# Nanobody mutations against an arsenate reductase

The target was arsenate reductase from Actinomycetota, possibly a single domain of it.

Target sequence: MGIEVDVVLYMKEPPDGELLTRIIKGLEDPVEDLVRKDSKFKKMELVADDYVGNIKAVVELLSNQKALLQRPLVVKGKIDGSGSLKAIIGRPKDRIVDFIKS

Starting nanobody, numbered sequentially along the chain: QVQLQESGGGLVQAGGSLRLSCAASGSTFIDFLTGWYRQAPGKQRELLASILFDGYTDYADSVKDRFTISRDNAKNTVYLQINSLKPEDTAVYYCNSLFRSLGGRFYEYWGQGTQVTVSS

A model of the two together, with the target as the first chain:
């Protein structure tokens, strides 16, 4: 028996700031986890604490620096509608499977 | 209905390599997400590696330096290359795939497993 659910995956083309804000409202992870703290982050001299719990800062950063989006970002719901969305950072695999089934 | 068949296991000396295959048959569904797991006797099944439909891969820290997951869409097959094998890699290796139908429904399938035995 199959599970019918609207799922969208963001990998190479992250959502725009308006959609990202909607996604964050239903994100099961802390908002700052959407920001990759890799060598690019460090080269830009960004400070990780500036993003802790800070939706506005995360959206602004990721709108301008899309490569810093933590991926995969897995979203449940109708992104073209006005309804609520749910989301997770899709690592490891079992987390994605559990999310689709929930 | 999709059927998953693992192959490529066997007996190998420590330091050796094997390529495991997870071949899907019986469906036109899109292979959305496939993972390789292993389970040794008396132990919990553990996730080793996964690959999404667009090629994104993820690995357990314990194997990321020695294992590589890949796919061949023309053959509907996902591979796990397992290198520098150690006796502690001895286990039954399983694949698990989440398929998405044209209507957007998700279906989960397990393979039957393939035994890997690493001698010292």
């Amino acid at each position: 028996m199959g599970i019918e659910v609207d799922v969208v995956l963001y990998m190479k083309e992250p959502p725009d700031g308006e959609l990202l804000t909607r996604i964050i409202k239903g994100l099961e992870d802390p908002v700052e986890d959407l920001v990759r703290k890799d060598s690019k982050f460090k080269k830009m001299e960004l400070v990780a604490d500036d993003y802790v719990g800070n939706i506005k800062a995360v959206v602004e950063l990721l709108s301008n620096q899309k490569a810093l989006l933590q991926r995969p970002l897995v979203v449940k719901g109708k992104i073209d509608g006005s309804g609520s969305l749910k989301a997770i950072i899709g690592r490891p695999k079992d987390r994605i499977v559990d999310f689709i089934k929930s | 209905q999709v059927q998953l068949q693992e192959s490529g296991g066997g007996l190998v000396q420590a330091g050796g390599s094997l390529r495991l295959s997870c071949a899907a048959s019986g469906s036109t569904f899109i292979d959305f997400l496939t993972g390789w797991y292993r389970q040794a006797p008396g132990k919990q099944r553990e996730l080793l590696a996964s690959i999404l439909f667009d090629g994104y891969t993820d690995y357990a820290d314990s194997v990321k330096d020695r294992f590589t997951i890949s796919r061949d869409n023309a053959k509907n097959t996902v591979y796990l290359q397992i290198n520098s094998l150690k006796p502690e890699d001895t286990a039954v290796y399983y694949c698990n795939s989440l398929f998405r139908s044209l209507g957007g429904r998700f279906y989960e399938y397990w393979g039957q497993g393939t035994q890997v035995t690493v001698s010292s």

All structures and binding effects described here were computed, not measured.

Trial 1. The CDR3 mutation E108M was predicted to destabilize the complex severely relative to the starting design, which remained the baseline. E108 had formed a salt bridge with target K101, and the variant had no reliable pose. Methionine is uncharged, so the lost charge pair was a likely cause.

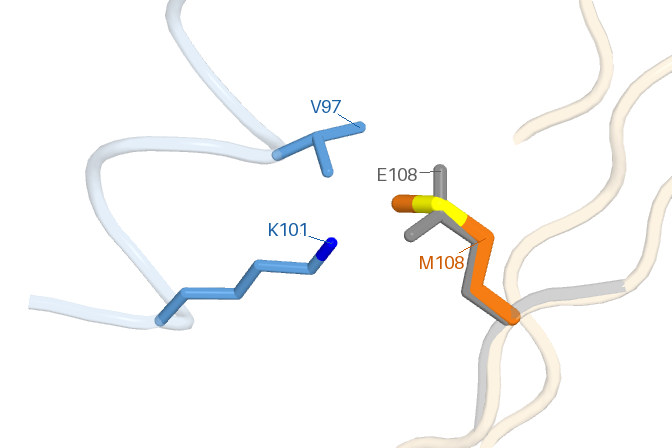
E108M overlaid on the baseline pose near target V97 and K101, with the old side chain gray, the new one orange and target residues blue. Dashes in these pictures mark polar contacts in a single prediction; only those that persist from model to model count as bonds in the text.

Trial 2. With D58H in CDR2, the modelled interface deteriorated. The aspartate had rested against target R91, whereas the histidine only grazed target D94 in a different pose. A small acidic side chain may suit the neighborhood of that arginine better than a ring. The baseline stood.

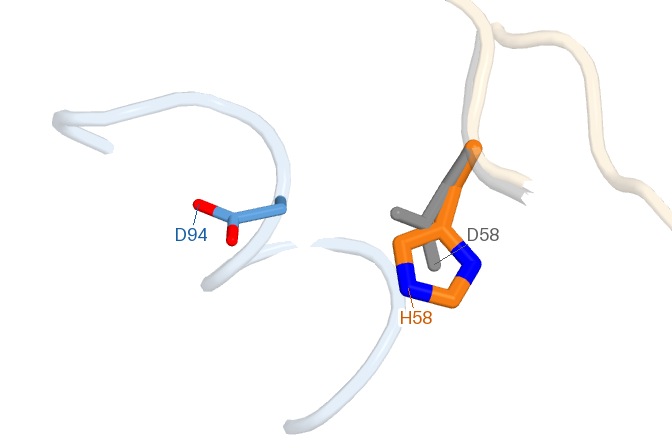
D58H near target D94, with the old binder overlaid on the new pose.

Trial 3. Combining D58W with R105A in CDR3 made the modelled interface deteriorate sharply, and neither was kept. W58 found no lasting contact. R105 had lain along target G2, I3 and E4, forming a salt bridge with E4, which alanine barely reached. The pose shifted, and framework Y37 lost its hydrogen bonds to target K93 and D94.

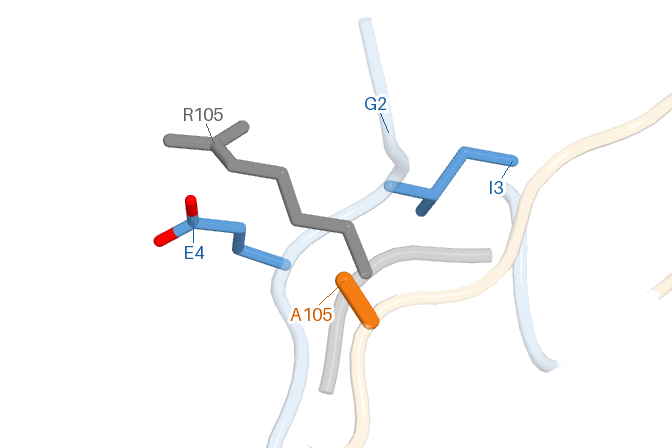
R105A beside target G2, I3 and E4.

Trial 4. The CDR2 pair D54V and D58E was predicted to destabilize the complex greatly and was dropped. D54 had only brushed target M11, while D58 had lain against target R91. No dependable pose emerged. Keeping an acid at 58 was therefore not enough in this pair, though either mutation could have been responsible.

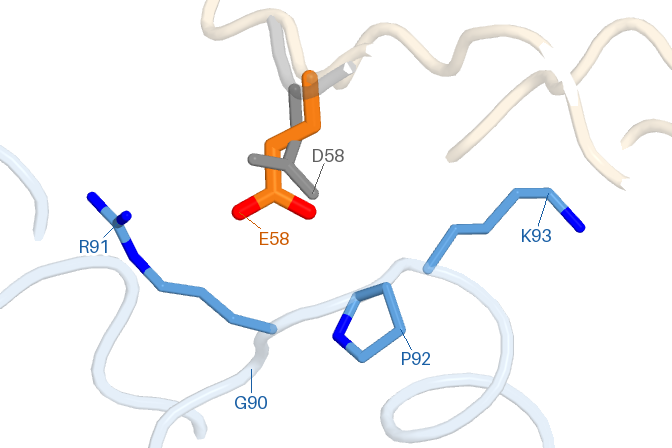
D58E near target G90, R91, P92 and K93.

Trial 5. L33D in CDR1, together with D58V, caused a large deterioration of the modelled interface. The variant could not be placed with confidence and was discarded. L33 had packed against target K93 and I96, and a charge beside that isoleucine would plausibly be costly. However, D58V simultaneously removed the acid next to target R91.

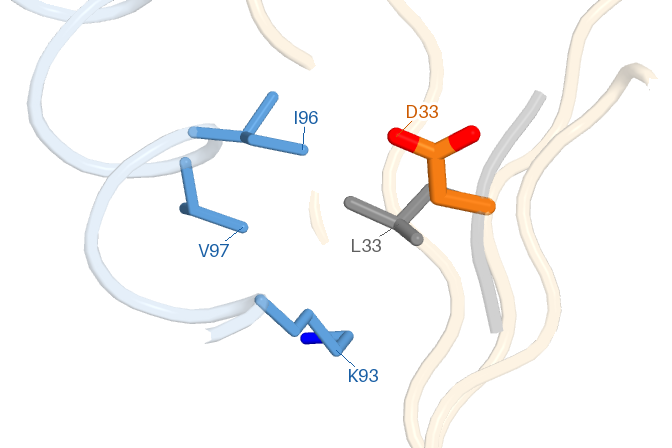
L33D overlaid on the baseline pose near target K93, I96 and V97.

Trial 6. Y107F in CDR3 left the modelled interface essentially unchanged. Phenylalanine lay against target M1 and G2 just as tyrosine had, suggesting that the hydroxyl contributed little. The baseline kept its tyrosine.

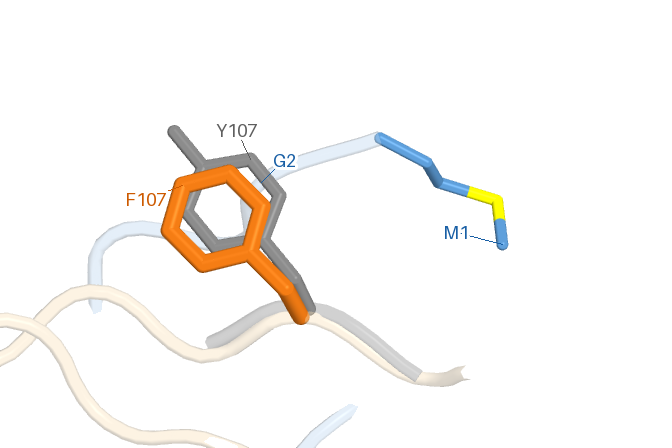
Y107F beside target M1 and G2.

Trial 7. T34L in CDR1 and E108R together were predicted to destabilize the complex strongly, and both were left behind. T34 had made only marginal contact with target K93, while E108R replaced the salt-bridge partner of target K101 with a like charge. No credible pose remained. Repulsion would fit trial 1, but the leucine may also have contributed.

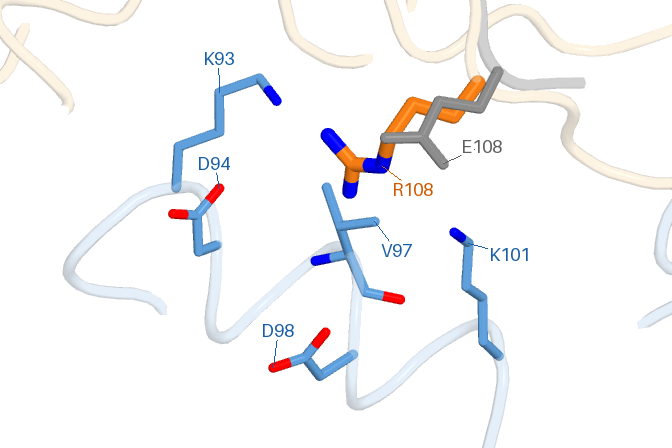
E108R overlaid on the baseline pose near target K93, D94, V97 and K101.

Trial 8. When D58W was tried alone, the modelled interface deteriorated badly, so the baseline held. A bulky indole replaced the aspartate beside target R91, and the pose became uncertain. This mutation could thus have accounted for trial 3, leaving the cost of R105A unknown.

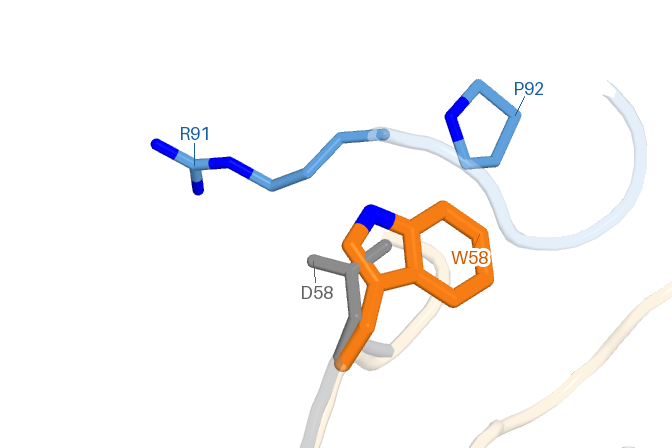
D58W overlaid on the baseline pose near target R91 and P92.

Trial 9. L52A in CDR2 was predicted to destabilize the complex heavily and was not retained. The leucine had packed against target L9, M11 and P72, and the variant lacked a trustworthy pose. A lone methyl group was probably too small to cover this hydrophobic patch.

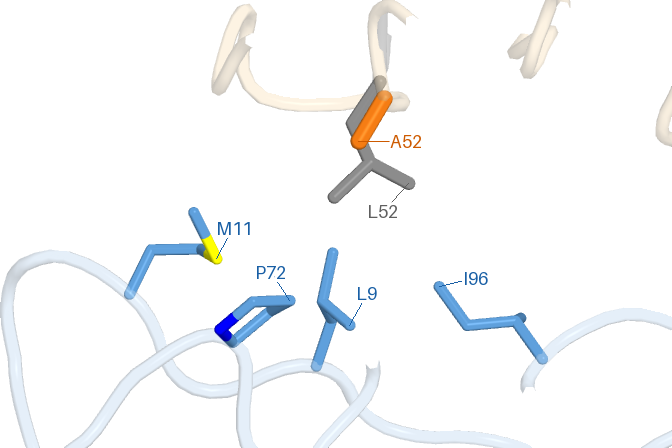
L52A overlaid on the baseline pose near target L9, M11, P72 and I96.

Trial 10. With N96Q and E108M, both in CDR3, the modelled interface deteriorated severely, and the baseline stayed. N96 had hydrogen-bonded to target K93 and E108 had paired with target K101, but the variant had no settled pose. Since E108M alone had a similar effect, this revealed little about the longer amide at 96.

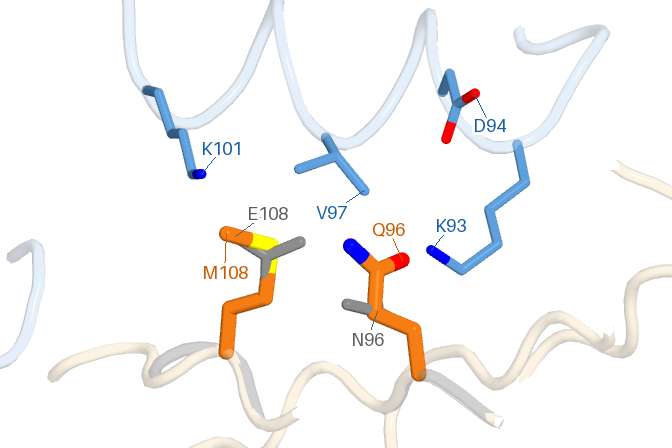
N96Q and E108M overlaid on the baseline pose near target K93, D94, V97 and K101.

Trial 11. T34F with D54E was predicted to destabilize the complex. F34 still only skimmed target K93. The longer E54 reached target K12 to form a salt bridge, and binder D58 gained another with target R91. Meanwhile, binder L52 and F53 lost target L9, and binder Y56 lost target P72. The new charge pairs apparently did not make up for that hydrophobic packing, and the pair was dropped.

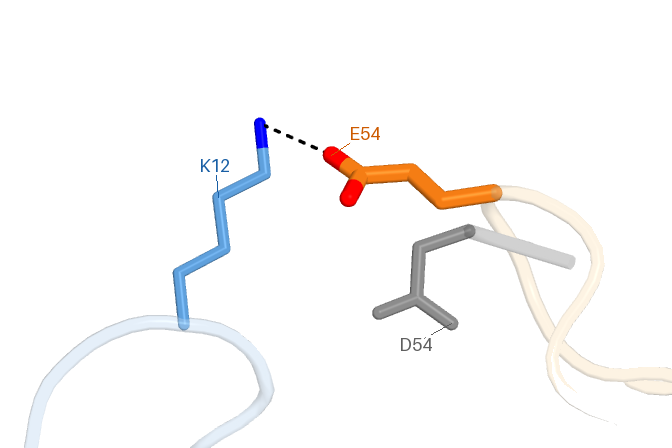
D54E near target K12, with the old binder overlaid on the new pose.

Trial 12. I30T in CDR1 plus D54N produced a steep deterioration of the modelled interface and was set aside. I30 had no persistent target contact and D54 scarcely met target M11, so the contacts did not explain why the variant lacked a reliable pose.

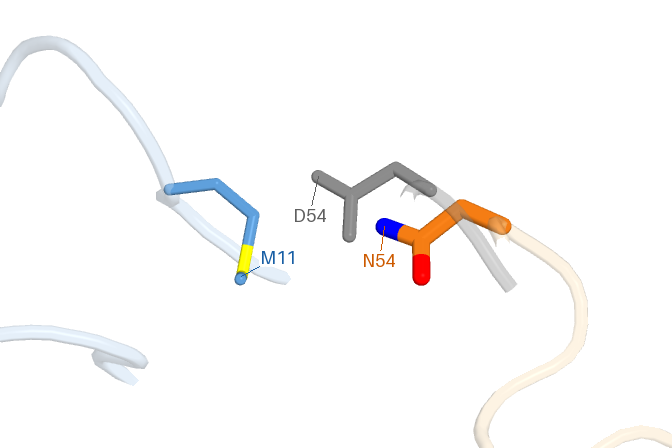
D54N near target M11.

Trial 13. The modelled interface deteriorated with T34R, which was not kept. Like threonine, arginine hardly touched target K93. The losses came in CDR3: R100 and F106 gave up hydrogen bonds to the backbone of target V7 and I3, respectively, and Y107 left target M1. A large residue at 34 may have disturbed that loop indirectly.

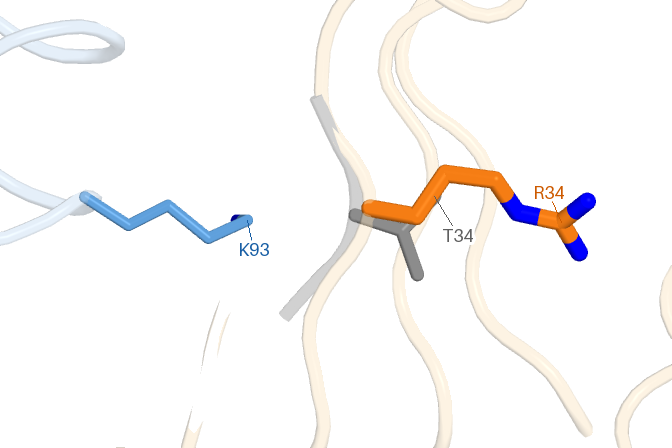
T34R near target K93.

Trial 14. S50W in CDR2 was predicted to destabilize the complex greatly, leaving the baseline in place. Serine had sat against target K93, but tryptophan held no consistent contact. Binder Y37 also stopped packing against target D94, and binder F53 against target L9. There was probably too little room for an indole.

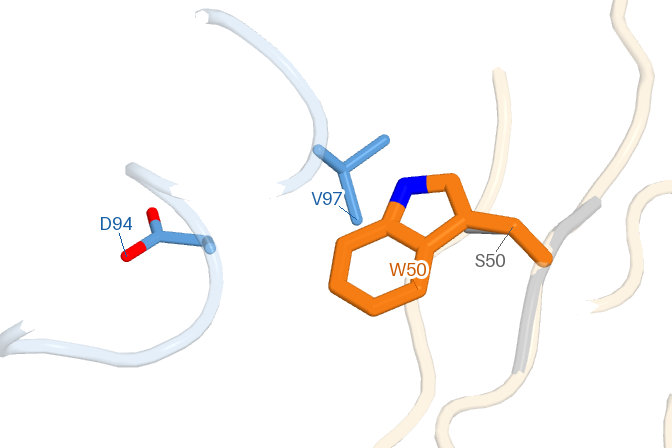
S50W near target D94 and V97, with the old binder overlaid on the new pose.

Trial 15. S50G with Y56W, both in CDR2, was predicted to stabilize the complex and became the baseline. Glycine barely met target K93. W56 gave up the tyrosine's hydrogen bonds to target R91 and the R71 backbone, but kept packing against M11, P72 and R91 and added K93. Binder L47, L98 and E108 gained packing against target D94, I100 and K101, respectively, while binder F53 lost target L9. Glycine may have made room for the broader ring, although neither mutation was tested alone.

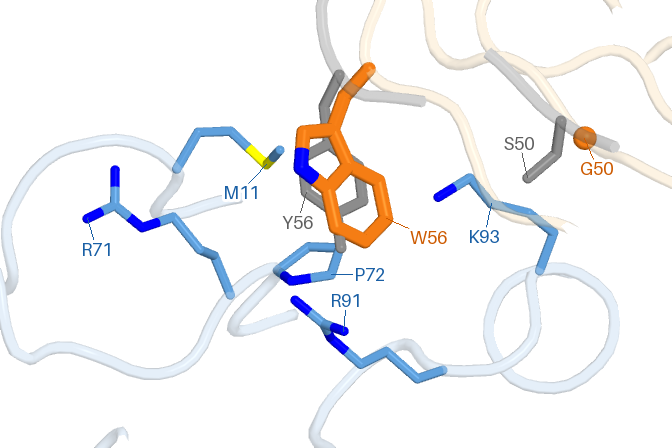
S50G and Y56W near target M11, R71, P72, R91 and K93.

Trial 16. F32L in CDR1 with D58S made the modelled interface deteriorate sharply, and neither was carried forward. In the new baseline, F32 had packed against target L9 and D58 against target K93. With both side chains shortened, no convincing pose was found.

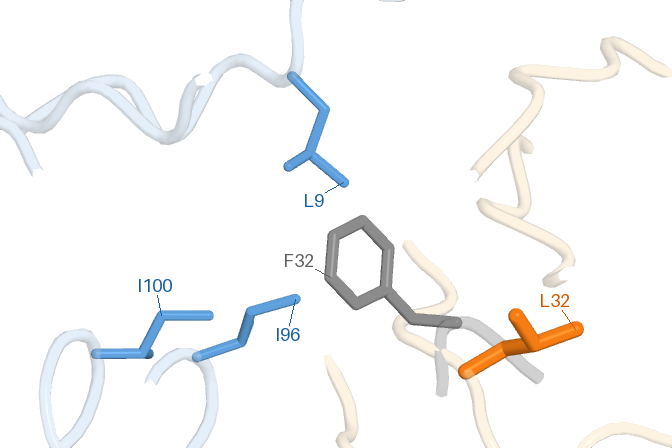
F32L near target L9, I96 and I100.

Trial 17. F32L alone was predicted to destabilize the complex severely, so phenylalanine stayed. Leucine barely reached target L9, while binder L52 lost that same residue and binder L98 lost target I100. A larger ring seemed necessary to hold this hydrophobic cluster together, and F32L could have explained trial 16 without D58S.

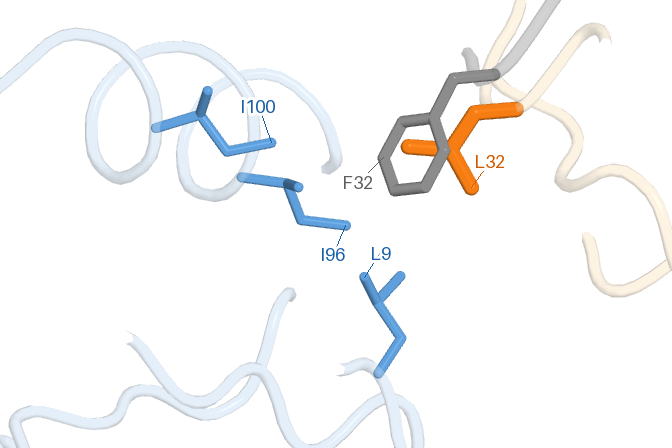
F32L as a single mutation near target L9, I96 and I100.

Trial 18. With F32W and the CDR3 mutation S101D, the modelled interface improved, and both entered the baseline. Tryptophan extended the contact from target L9 to V7, I96 and I100. Binder L47 gained target P92 and binder F53 regained target L9, though binder R105 lost a hydrogen bond to the target G2 backbone. Neither residue at binder position 101 held a steady contact. Fuller hydrophobic coverage was a plausible explanation, but the two effects were not separated.

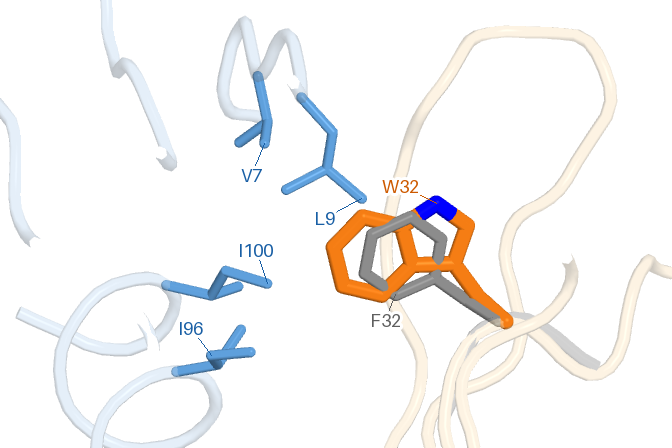
F32W near target V7, L9, I96 and I100.

Trial 19. T34S was predicted to stabilize the complex and joined the baseline. Serine, like threonine, only grazed target K93, and binder E108 lost its packing against target K101 while keeping the salt bridge. These contacts did not explain the gain, although it fitted the poorer predictions for variants with larger residues at 34.

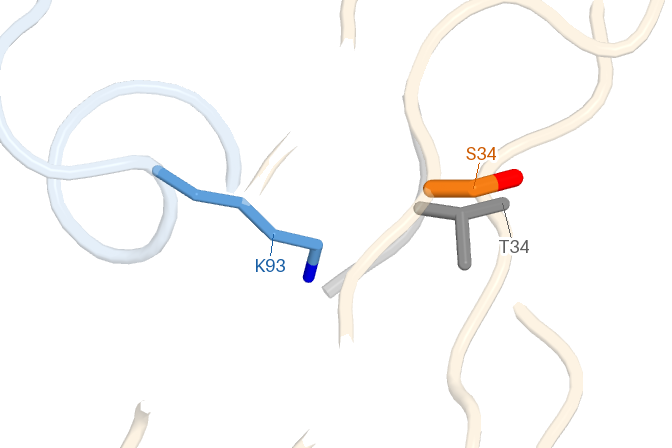
T34S near target K93.

The best design overall carried F32W, T34S, S50G, Y56W and S101D. Its modelled interface was greatly improved over the start and was predicted with confidence.

Final nanobody: QVQLQESGGGLVQAGGSLRLSCAASGSTFIDWLSGWYRQAPGKQRELLAGILFDGWTDYADSVKDRFTISRDNAKNTVYLQINSLKPEDTAVYYCNSLFRDLGGRFYEYWGQGTQVTVSS

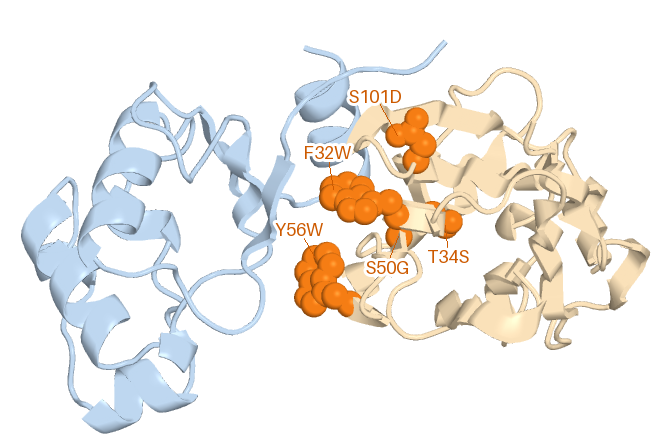
The final complex, with the target pale blue, the binder pale orange and side chains that differ from the start as orange spheres.

For this target, the predictions favored large hydrophobic side chains over its nonpolar surface: binder W32 against V7, L9, I96 and I100, binder L52 against L9, M11 and P72, and binder W56, introduced with G50, against M11, R71, P72 and R91. Around target K93, the final model retained packing from binder L33 and L47 and hydrogen bonds from binder Y37 and N96. Binder R100 and F106 held the backbone of the target's N-terminal stretch, where either tyrosine or phenylalanine served at binder position 107.

The predictions also favored a glutamate at binder position 108 to pair with target K101, aspartate at 58, and small residues at 34 and 50. They argued against shrinking binder residues 32 or 52, adding bulk at 34, 50 or 58, removing the charge at 108, and trading hydrophobic packing for new salt bridges.